The target was an HPt domain-containing protein.

Target sequence: MINFEVLNTYMDNDVDIIFAVFSTYMEDYEDGLERINQLNQDQNWPELFLLSHSLKGILSSFGEESAVSALNNIEEHTRDNIAPDSGDLAIVNKELVTINQQITDYLSNMD

Starting binder sequence: SEEEEEEEEEEREEEEEEDEEEDPTNFLLAFLMRIFRKIERRLEKREDKGGSNVEDVDRLKSLIERLQKLIERLMQ

The predicted pose of the binder on its target:
């Protein structure tokens, strides 16, 4: 779940900057959950590592902790070409849906 | 198709720089730099056409300035 207090601290409480960041996140990562699940099914550990690493980084700047922790575990496994734990995948699947909803609600309320 | 290839090359170069950084602030900085470049291109396109709404151009200029200041602070 996004921590808006942390997010606002990073973004100087600038709603226009936050809007741009969230819009770009949706352009790049709206389908991130689908991509994670497909890469795991394909056993494409190098690409799953890269995606998990990128998502962990940007979500950390949103103050998010639950998905970030699970993504860190996925990243550690896939770095060594080991399949992620099903528990970490379940957390990411749940939390990315919540995160996408929070961002969608934010973008809709600015209009 | 050639436009898509050009964009992929630019993203690949930026991703290589990001791969060397592990601090969340550095990920945010790289992300903000990409946004800055996108808004800058959007502003140049509107100024080149000459028919753009003055308020829209001023809003983009203000946003670019505030984004640049934020990027500079995060780099400190």
């Amino acid at each position: 779940m996004i921590n808006f207090e942390v997010l606002n601290t990073y973004m100087d409480n600038d709603v226009d900057i936050i809007f741009a960041v969230f819009s770009t996140y949706m352009e790049d990562y709206e389908d991130g959950l689908e991509r994670i699940n497909q890469l795991n099914q394909d056993q494409n550990w190098p690409e799953l590592f890269l995606l998990s690493h990128s998502l962990k980084g940007i979500l950390s700047s949103f103050g998010e902790e639950s998905a970030v922790s699970a993504l860190n575990n996925i990243e550690e496994h896939t770095r060594d070409n080991i399949a992620p734990d099903s528990g970490d995948l379940a957390i990411v699947n749940k939390e990315l849906v919540t995160i996408n909803q929070q961002i969608t609600d934010y973008l809709s309320n600015m209009d | 198709s050639e436009e898509e290839e050009e964009e992929e090359e630019e993203e690949r170069e930026e991703e290589e720089e990001e791969d060397e950084e592990e601090d969340p602030t550095n990920f945010l900085l790289a992300f903000l730099m990409r946004i800055f470049r996108k808004i800058e291109r959007r502003l140049e396109k509107r100024e080149d056409k000459g028919g753009s709404n003055v308020e829209d151009v001023d809003r983009l200029k203000s946003l670019i300035e505030r984004l640049q200041k934020l990027i500079e602070r995060l780099m400190q």

All structures and outcomes here were predicted computationally, and none was checked by experiment.

The first mutant made the edit F31→A in the starting binder, which served as the initial reference. F31, on binder helix 2, had rested against the target's V21, T24, Y25 and I58. Predicted affinity decreased, and the mutant could not be placed reliably on the target. Alanine was probably too small to fill the largely hydrophobic site that the ring had occupied.

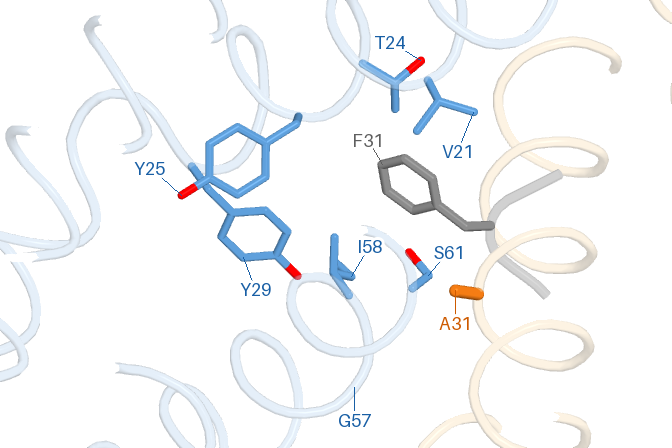
Binder edit F31→A, with the old side chain in gray, the new one in orange, and target residues including V21, T24, Y25 and I58 in blue. Here and below, any dashes link polar atoms that lie close in one sampled model; only those that persist from model to model count as bonds in the text.

F31→H/R73→Q replaced the same ring along with a helix 3 arginine that had formed a salt bridge with target D12. The result was a decrease in predicted affinity. H31 touched only target I58 and Q73 found no lasting partner, although binder K38 gained a salt bridge with target D28. The smaller, more polar ring, the missing charge pair or both could have been responsible.

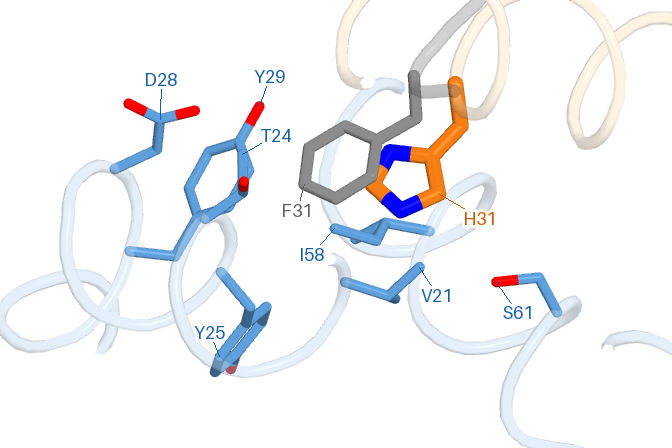
F31→H beside target V21, T24, Y25 and I58.

In E18→Q/L70→E, the helix 1 glutamate had made no stable contact, whereas L70 on helix 3 had leaned on target M11 and I17. Predicted affinity decreased, and no dependable binding mode emerged. Placing a charge against hydrophobic side chains was the likelier cause, though the edits were not tested separately.

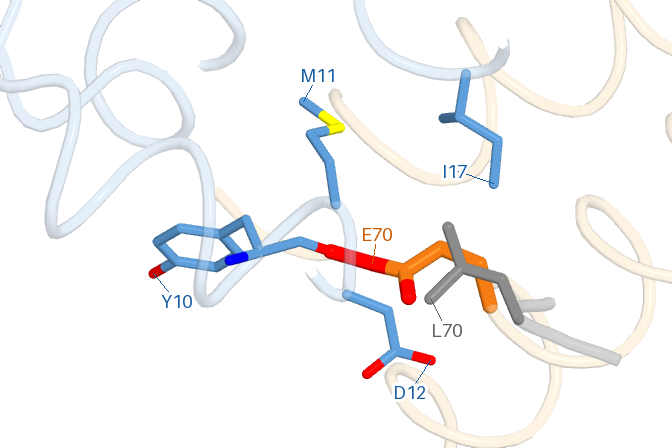
L70→E with target Y10, M11, D12 and I17.

L67→S changed a helix 3 leucine whose only target partner had been I17. Predicted affinity decreased sharply, leaving the binder's placement uncertain. So modest a contact hardly explained so large a loss. The leucine may also have supported the packing between the binder's own helices, which a small polar serine would do poorly.

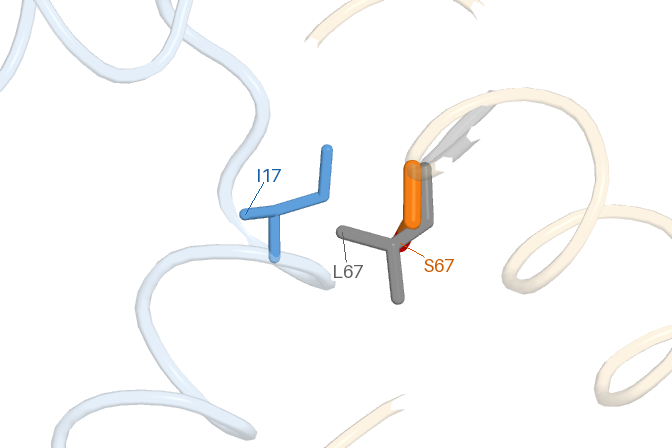
L67→S next to target I17.

L28→Y/I35→Q altered helix 2, where L28 had contacted target Y10, M11 and S61, and I35 had covered target A20, V21 and T24. A large decrease in predicted affinity followed, with no trustworthy arrangement of the complex. Tyrosine may have been too bulky, or glutamine too polar for a mostly nonpolar patch.

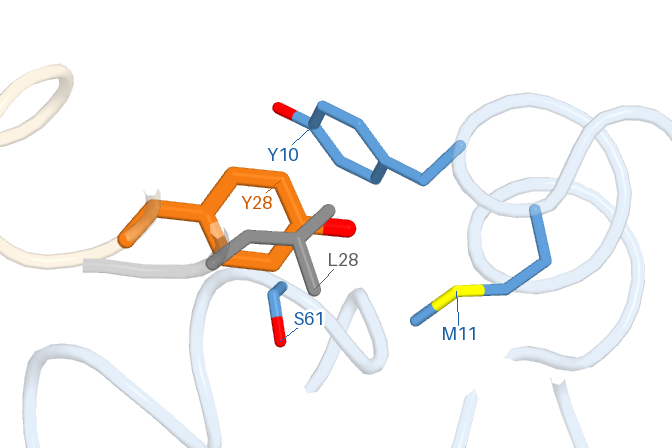
L28→Y among target Y10, M11 and S61.

F27→Q removed a helix 2 ring that had lain across target H53, S54 and G57. Predicted affinity was essentially unchanged, so the reference stayed. Q27 still touched H53 and G57 and added a hydrogen bond to H53, while binder L67 lost contact with target I17. This more polar part of the target apparently did not require an aromatic partner.

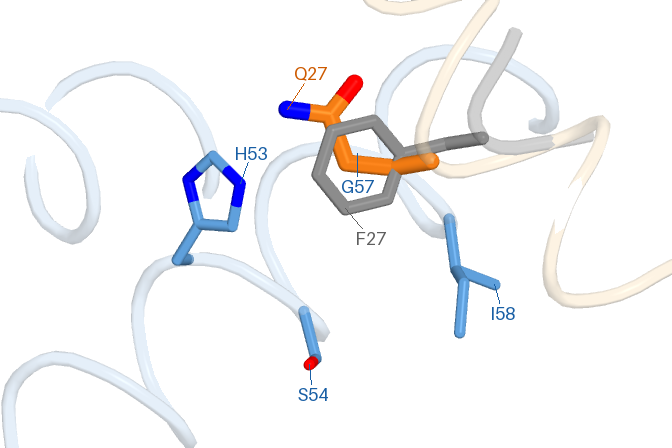
F27→Q facing target H53, S54, G57 and I58.

E18→F/L67→P combined an edit at E18, which had no regular target partner, with one at the leucine beside target I17. Predicted affinity decreased greatly, and the complex could not be modelled with confidence. Proline lacks the backbone hydrogen that a helix uses for hydrogen bonding, so distortion of helix 3 was plausible, though F18 may have contributed.

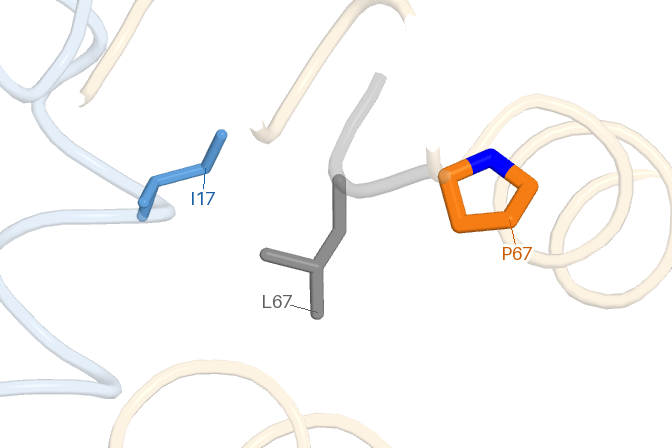
L67→P near target I17, with the mutant laid onto the reference pose.

F31→A/L67→E replaced both the ring that met target V21, T24, Y25 and I58 and the leucine that met target I17. The pair brought a steep decrease in predicted affinity and gave no reliable pose. Because the loss exceeded that of F31→A alone, glutamate seemed to add harm of its own, perhaps by putting a charge in hydrophobic surroundings.

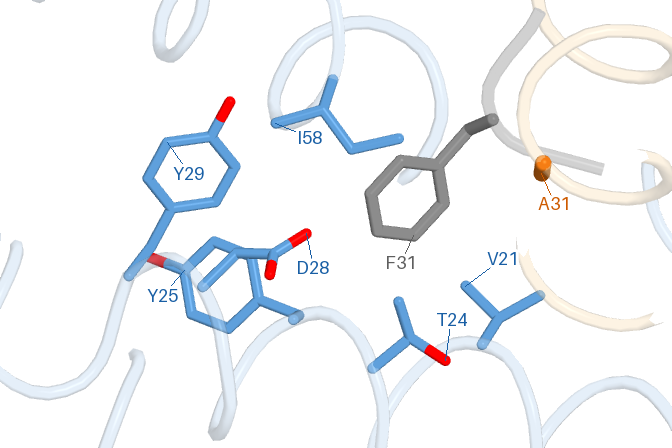
F31→A near target V21, T24, Y25 and I58, with the mutant superimposed on the reference pose.

P24→S/L67→M edited a helix 2 proline that had touched target S60, together with the leucine against target I17. Predicted affinity held about level, and neither edit was kept. S24 only grazed target G57 and S60, while M67 preserved the I17 contact. Unlike serine, proline or glutamate, methionine offered a long, hydrophobic, helix-friendly side chain, which probably let it stand in for leucine.

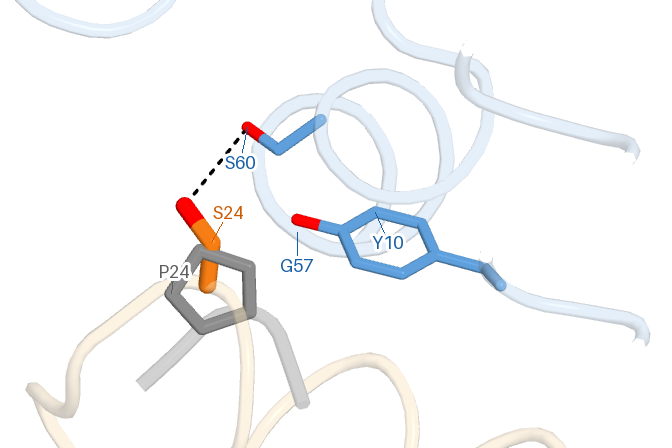
P24→S alongside target Y10, G57 and S60.

R66→K exchanged a helix 3 arginine that had formed salt bridges with target D14 and D16. There was no appreciable change in predicted affinity, and the starting binder remained the reference. K66 kept both bridges and lay against target D14 and I17. Elsewhere, binder K38 paired with target D28 and binder L63 reached target A20. Either positive side chain seemed to suit this acidic patch.

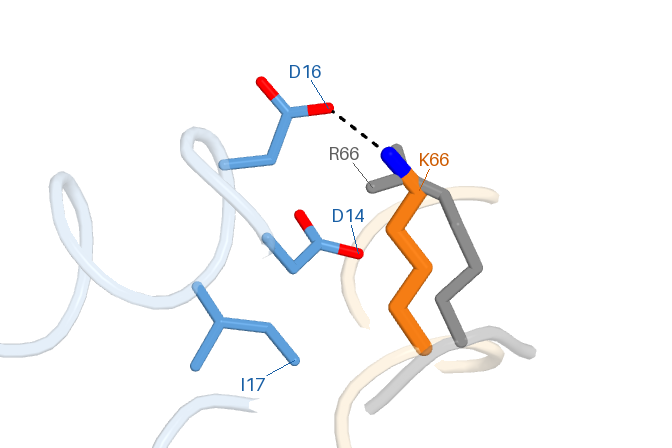
R66→K with target D14, D16 and I17.

F27→V put a small branched side chain in place of the ring over target H53, S54 and G57. Predicted affinity increased, and this mutant became the reference. V27 retained the same partners, although binder L67 lost its contact with target I17. The contacts alone did not explain the gain, but compact valine may have fitted the target helix more comfortably than phenylalanine or glutamine.

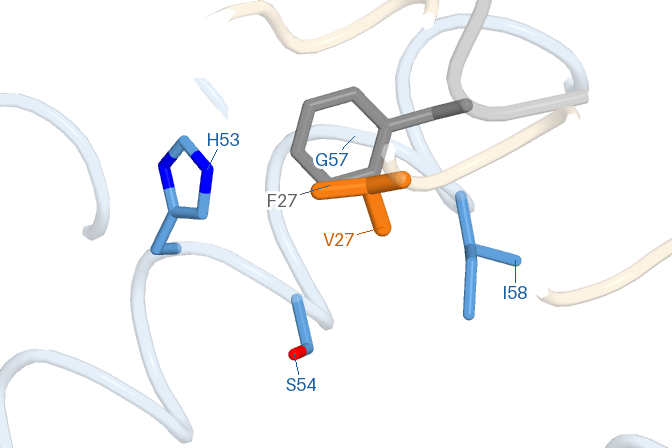
F27→V against target H53, S54, G57 and I58.

V27→T swapped a methyl group for a hydroxyl on the valine that now touched target H53, S54 and G57. Against the new reference, predicted affinity decreased. T27 no longer reached G57, and binder F31 lost target V21. With the shape nearly preserved, polarity was the likely cause: short threonine may have buried its hydroxyl unpaired, whereas the longer glutamine had found a hydrogen bond.

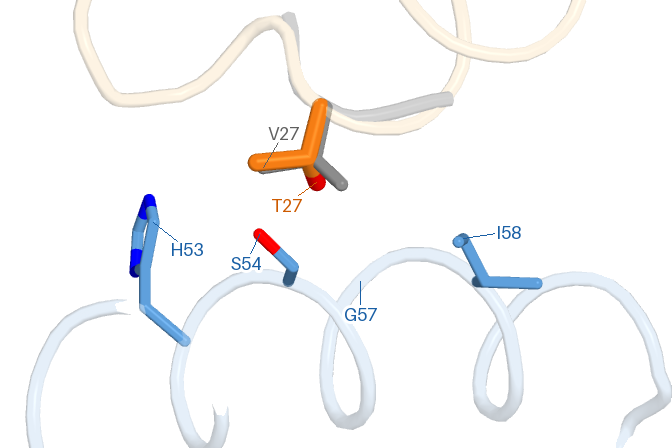
V27→T beside target H53, S54, G57 and I58.

D19→W/D23→T replaced aspartates in helix 1 and a loop, neither of which had engaged the target consistently. Predicted affinity stayed much the same, and the edits were dropped. W19 reached target F49, T23 remained free, and binder L67 regained target I17. Extra hydrophobic contact at the rim of the site apparently added little.

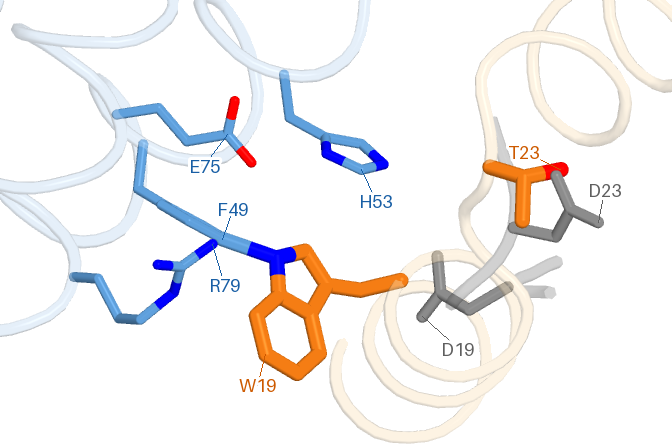
D19→W/D23→T with target F49, H53, E75 and R79, the reference binder being laid onto the mutant's pose.

E22→Y changed a helix 1 residue that had only brushed target H53. This left predicted affinity about where it was, and the reference stood. Y22 made no persistent contact, so its ring probably had nothing to contribute.

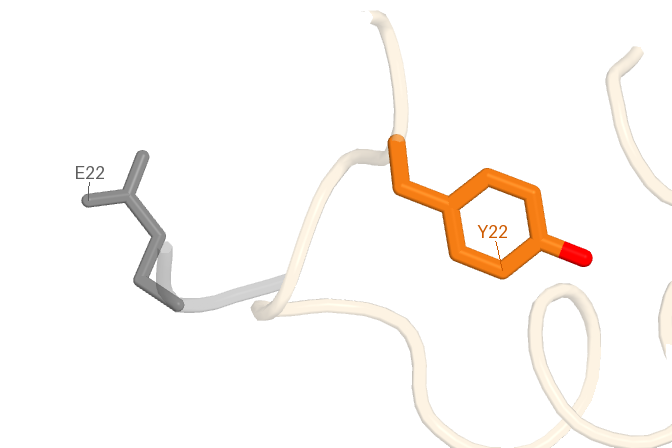
E22→Y with the reference binder laid onto the mutant's pose and no target residue close enough to draw.

F31→I/L70→F removed one aromatic ring and introduced another. In the reference, F31 had contacted target V21, T24, Y25, Y29 and I58, and L70 had contacted target M11 and I17. Predicted affinity decreased by a wide margin. I31 kept only T24 and I58, while F70 added target Y10. Binder V27 also lost target H53, and binder L63 lost target I17. An underfilled site at 31 would fit the earlier mutants, but extra bulk at 70 might also have shifted the binder.

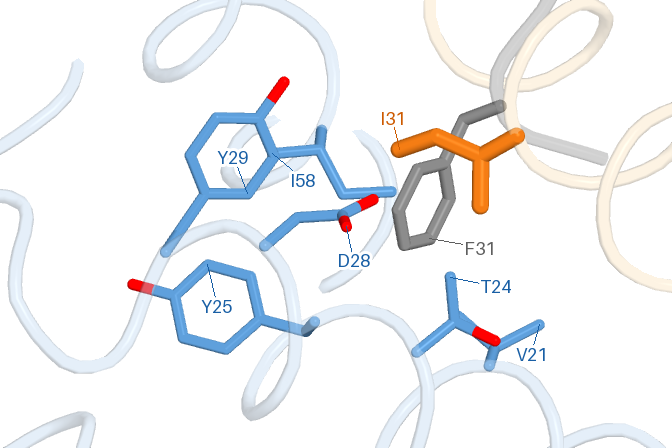
F31→I among target V21, T24, Y25, Y29 and I58.

E20→R/L70→V reversed the charge of a helix 1 residue that had skimmed target H53 and shortened the leucine on target M11 and I17. An increase in predicted affinity made this the reference, with both edits carried forward alongside V27. R20 had no stable partner, and V70 sat against target D12. Binder L32 now touched M11, and binder L67 regained I17. A smaller, uncharged residue at 70 may have let these leucines settle closer, although R20 could have helped through long-range attraction to the acidic target.

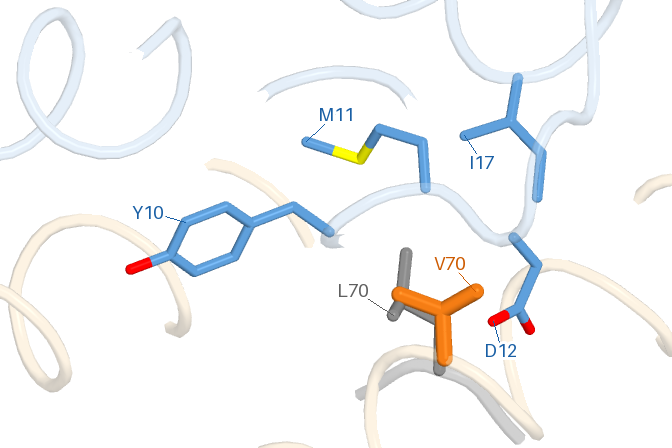
L70→V near target Y10, M11, D12 and I17.

L67→P/R73→H altered the leucine on target I17 and an arginine that had both paired with target D12 and hydrogen-bonded to the backbone of target Y10. Predicted affinity showed a large decrease, and the binder had no well-defined position. Proline probably disrupted helix 3 again, and the shorter, mostly neutral histidine was unlikely to replace arginine's interactions.

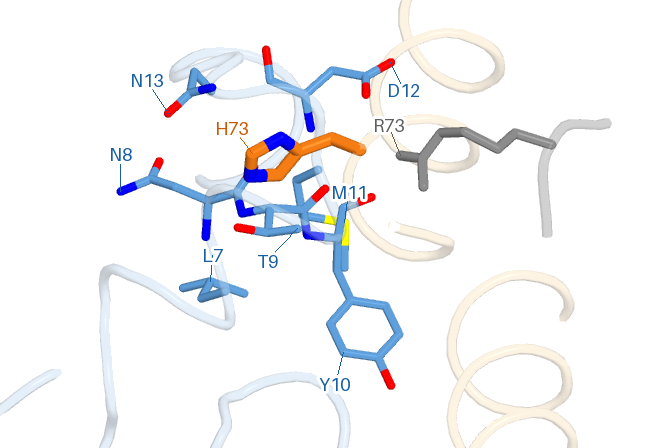
R73→H near target Y10, M11 and D12, with the mutant overlaid on the reference pose.

R20→E/I35→V restored glutamate where arginine had lacked a firm contact and trimmed the isoleucine over target A20, V21 and T24. Predicted affinity was roughly unchanged, so the reference was retained. E20 remained unengaged and V35 kept the same partners. Binder F31 gained target Y29, while binder K38 touched target T24 and paired with target D28. This suggested that V70 had mattered more than R20 in the earlier gain, though the accompanying edit at 35 left room for doubt.

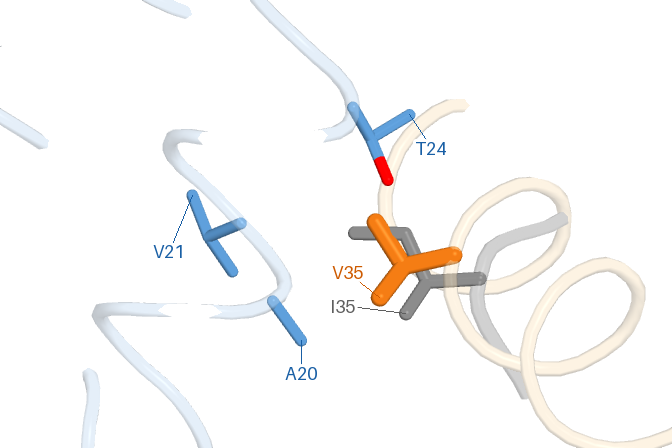
I35→V over target A20, V21 and T24.

The best design overall carried E20→R/F27→V/L70→V. Its predicted affinity was far higher than that of the starting binder, and its interface was modelled with confidence.

Final binder sequence: SEEEEEEEEEEREEEEEEDREEDPTNVLLAFLMRIFRKIERRLEKREDKGGSNVEDVDRLKSLIERLQKVIERLMQ

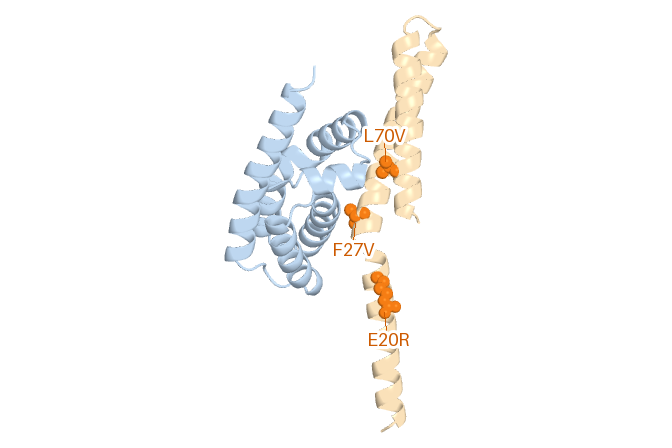
The whole final complex, with the target in pale blue, the binder in pale orange and side chains that differ from the start as orange spheres.

The predictions favored a binder that presented a hydrophobic face on helices 2 and 3. At its center, position 31 did best as phenylalanine, against target T24, Y25 and I58. Around it, binder L28 met target Y10 and S61, binder L32 met target M11, and a branched aliphatic residue at 35 covered target A20, V21 and T24. Binder L63 and L67 lay against target I17, with position 67 calling for a long hydrophobic side chain such as leucine or methionine. Compact valine was favored at 27, opposite target H53, S54 and G57, and probably also at 70, beside target D12.

Positive binder residues bordered this face and matched the target's acids: R34 with D28, K38 with E27, arginine or lysine at 66 with D14 and D16, and R73 with D12. No mutant isolated the value of any one of these charges. The predictions argued against smaller residues at 31, serine at 67 and threonine at 27. Less directly, through paired edits, they also argued against proline or glutamate at 67, glutamate or phenylalanine at 70, and tyrosine at 28 combined with glutamine at 35. Adding aromatic side chains to helix 1 brought no predicted benefit.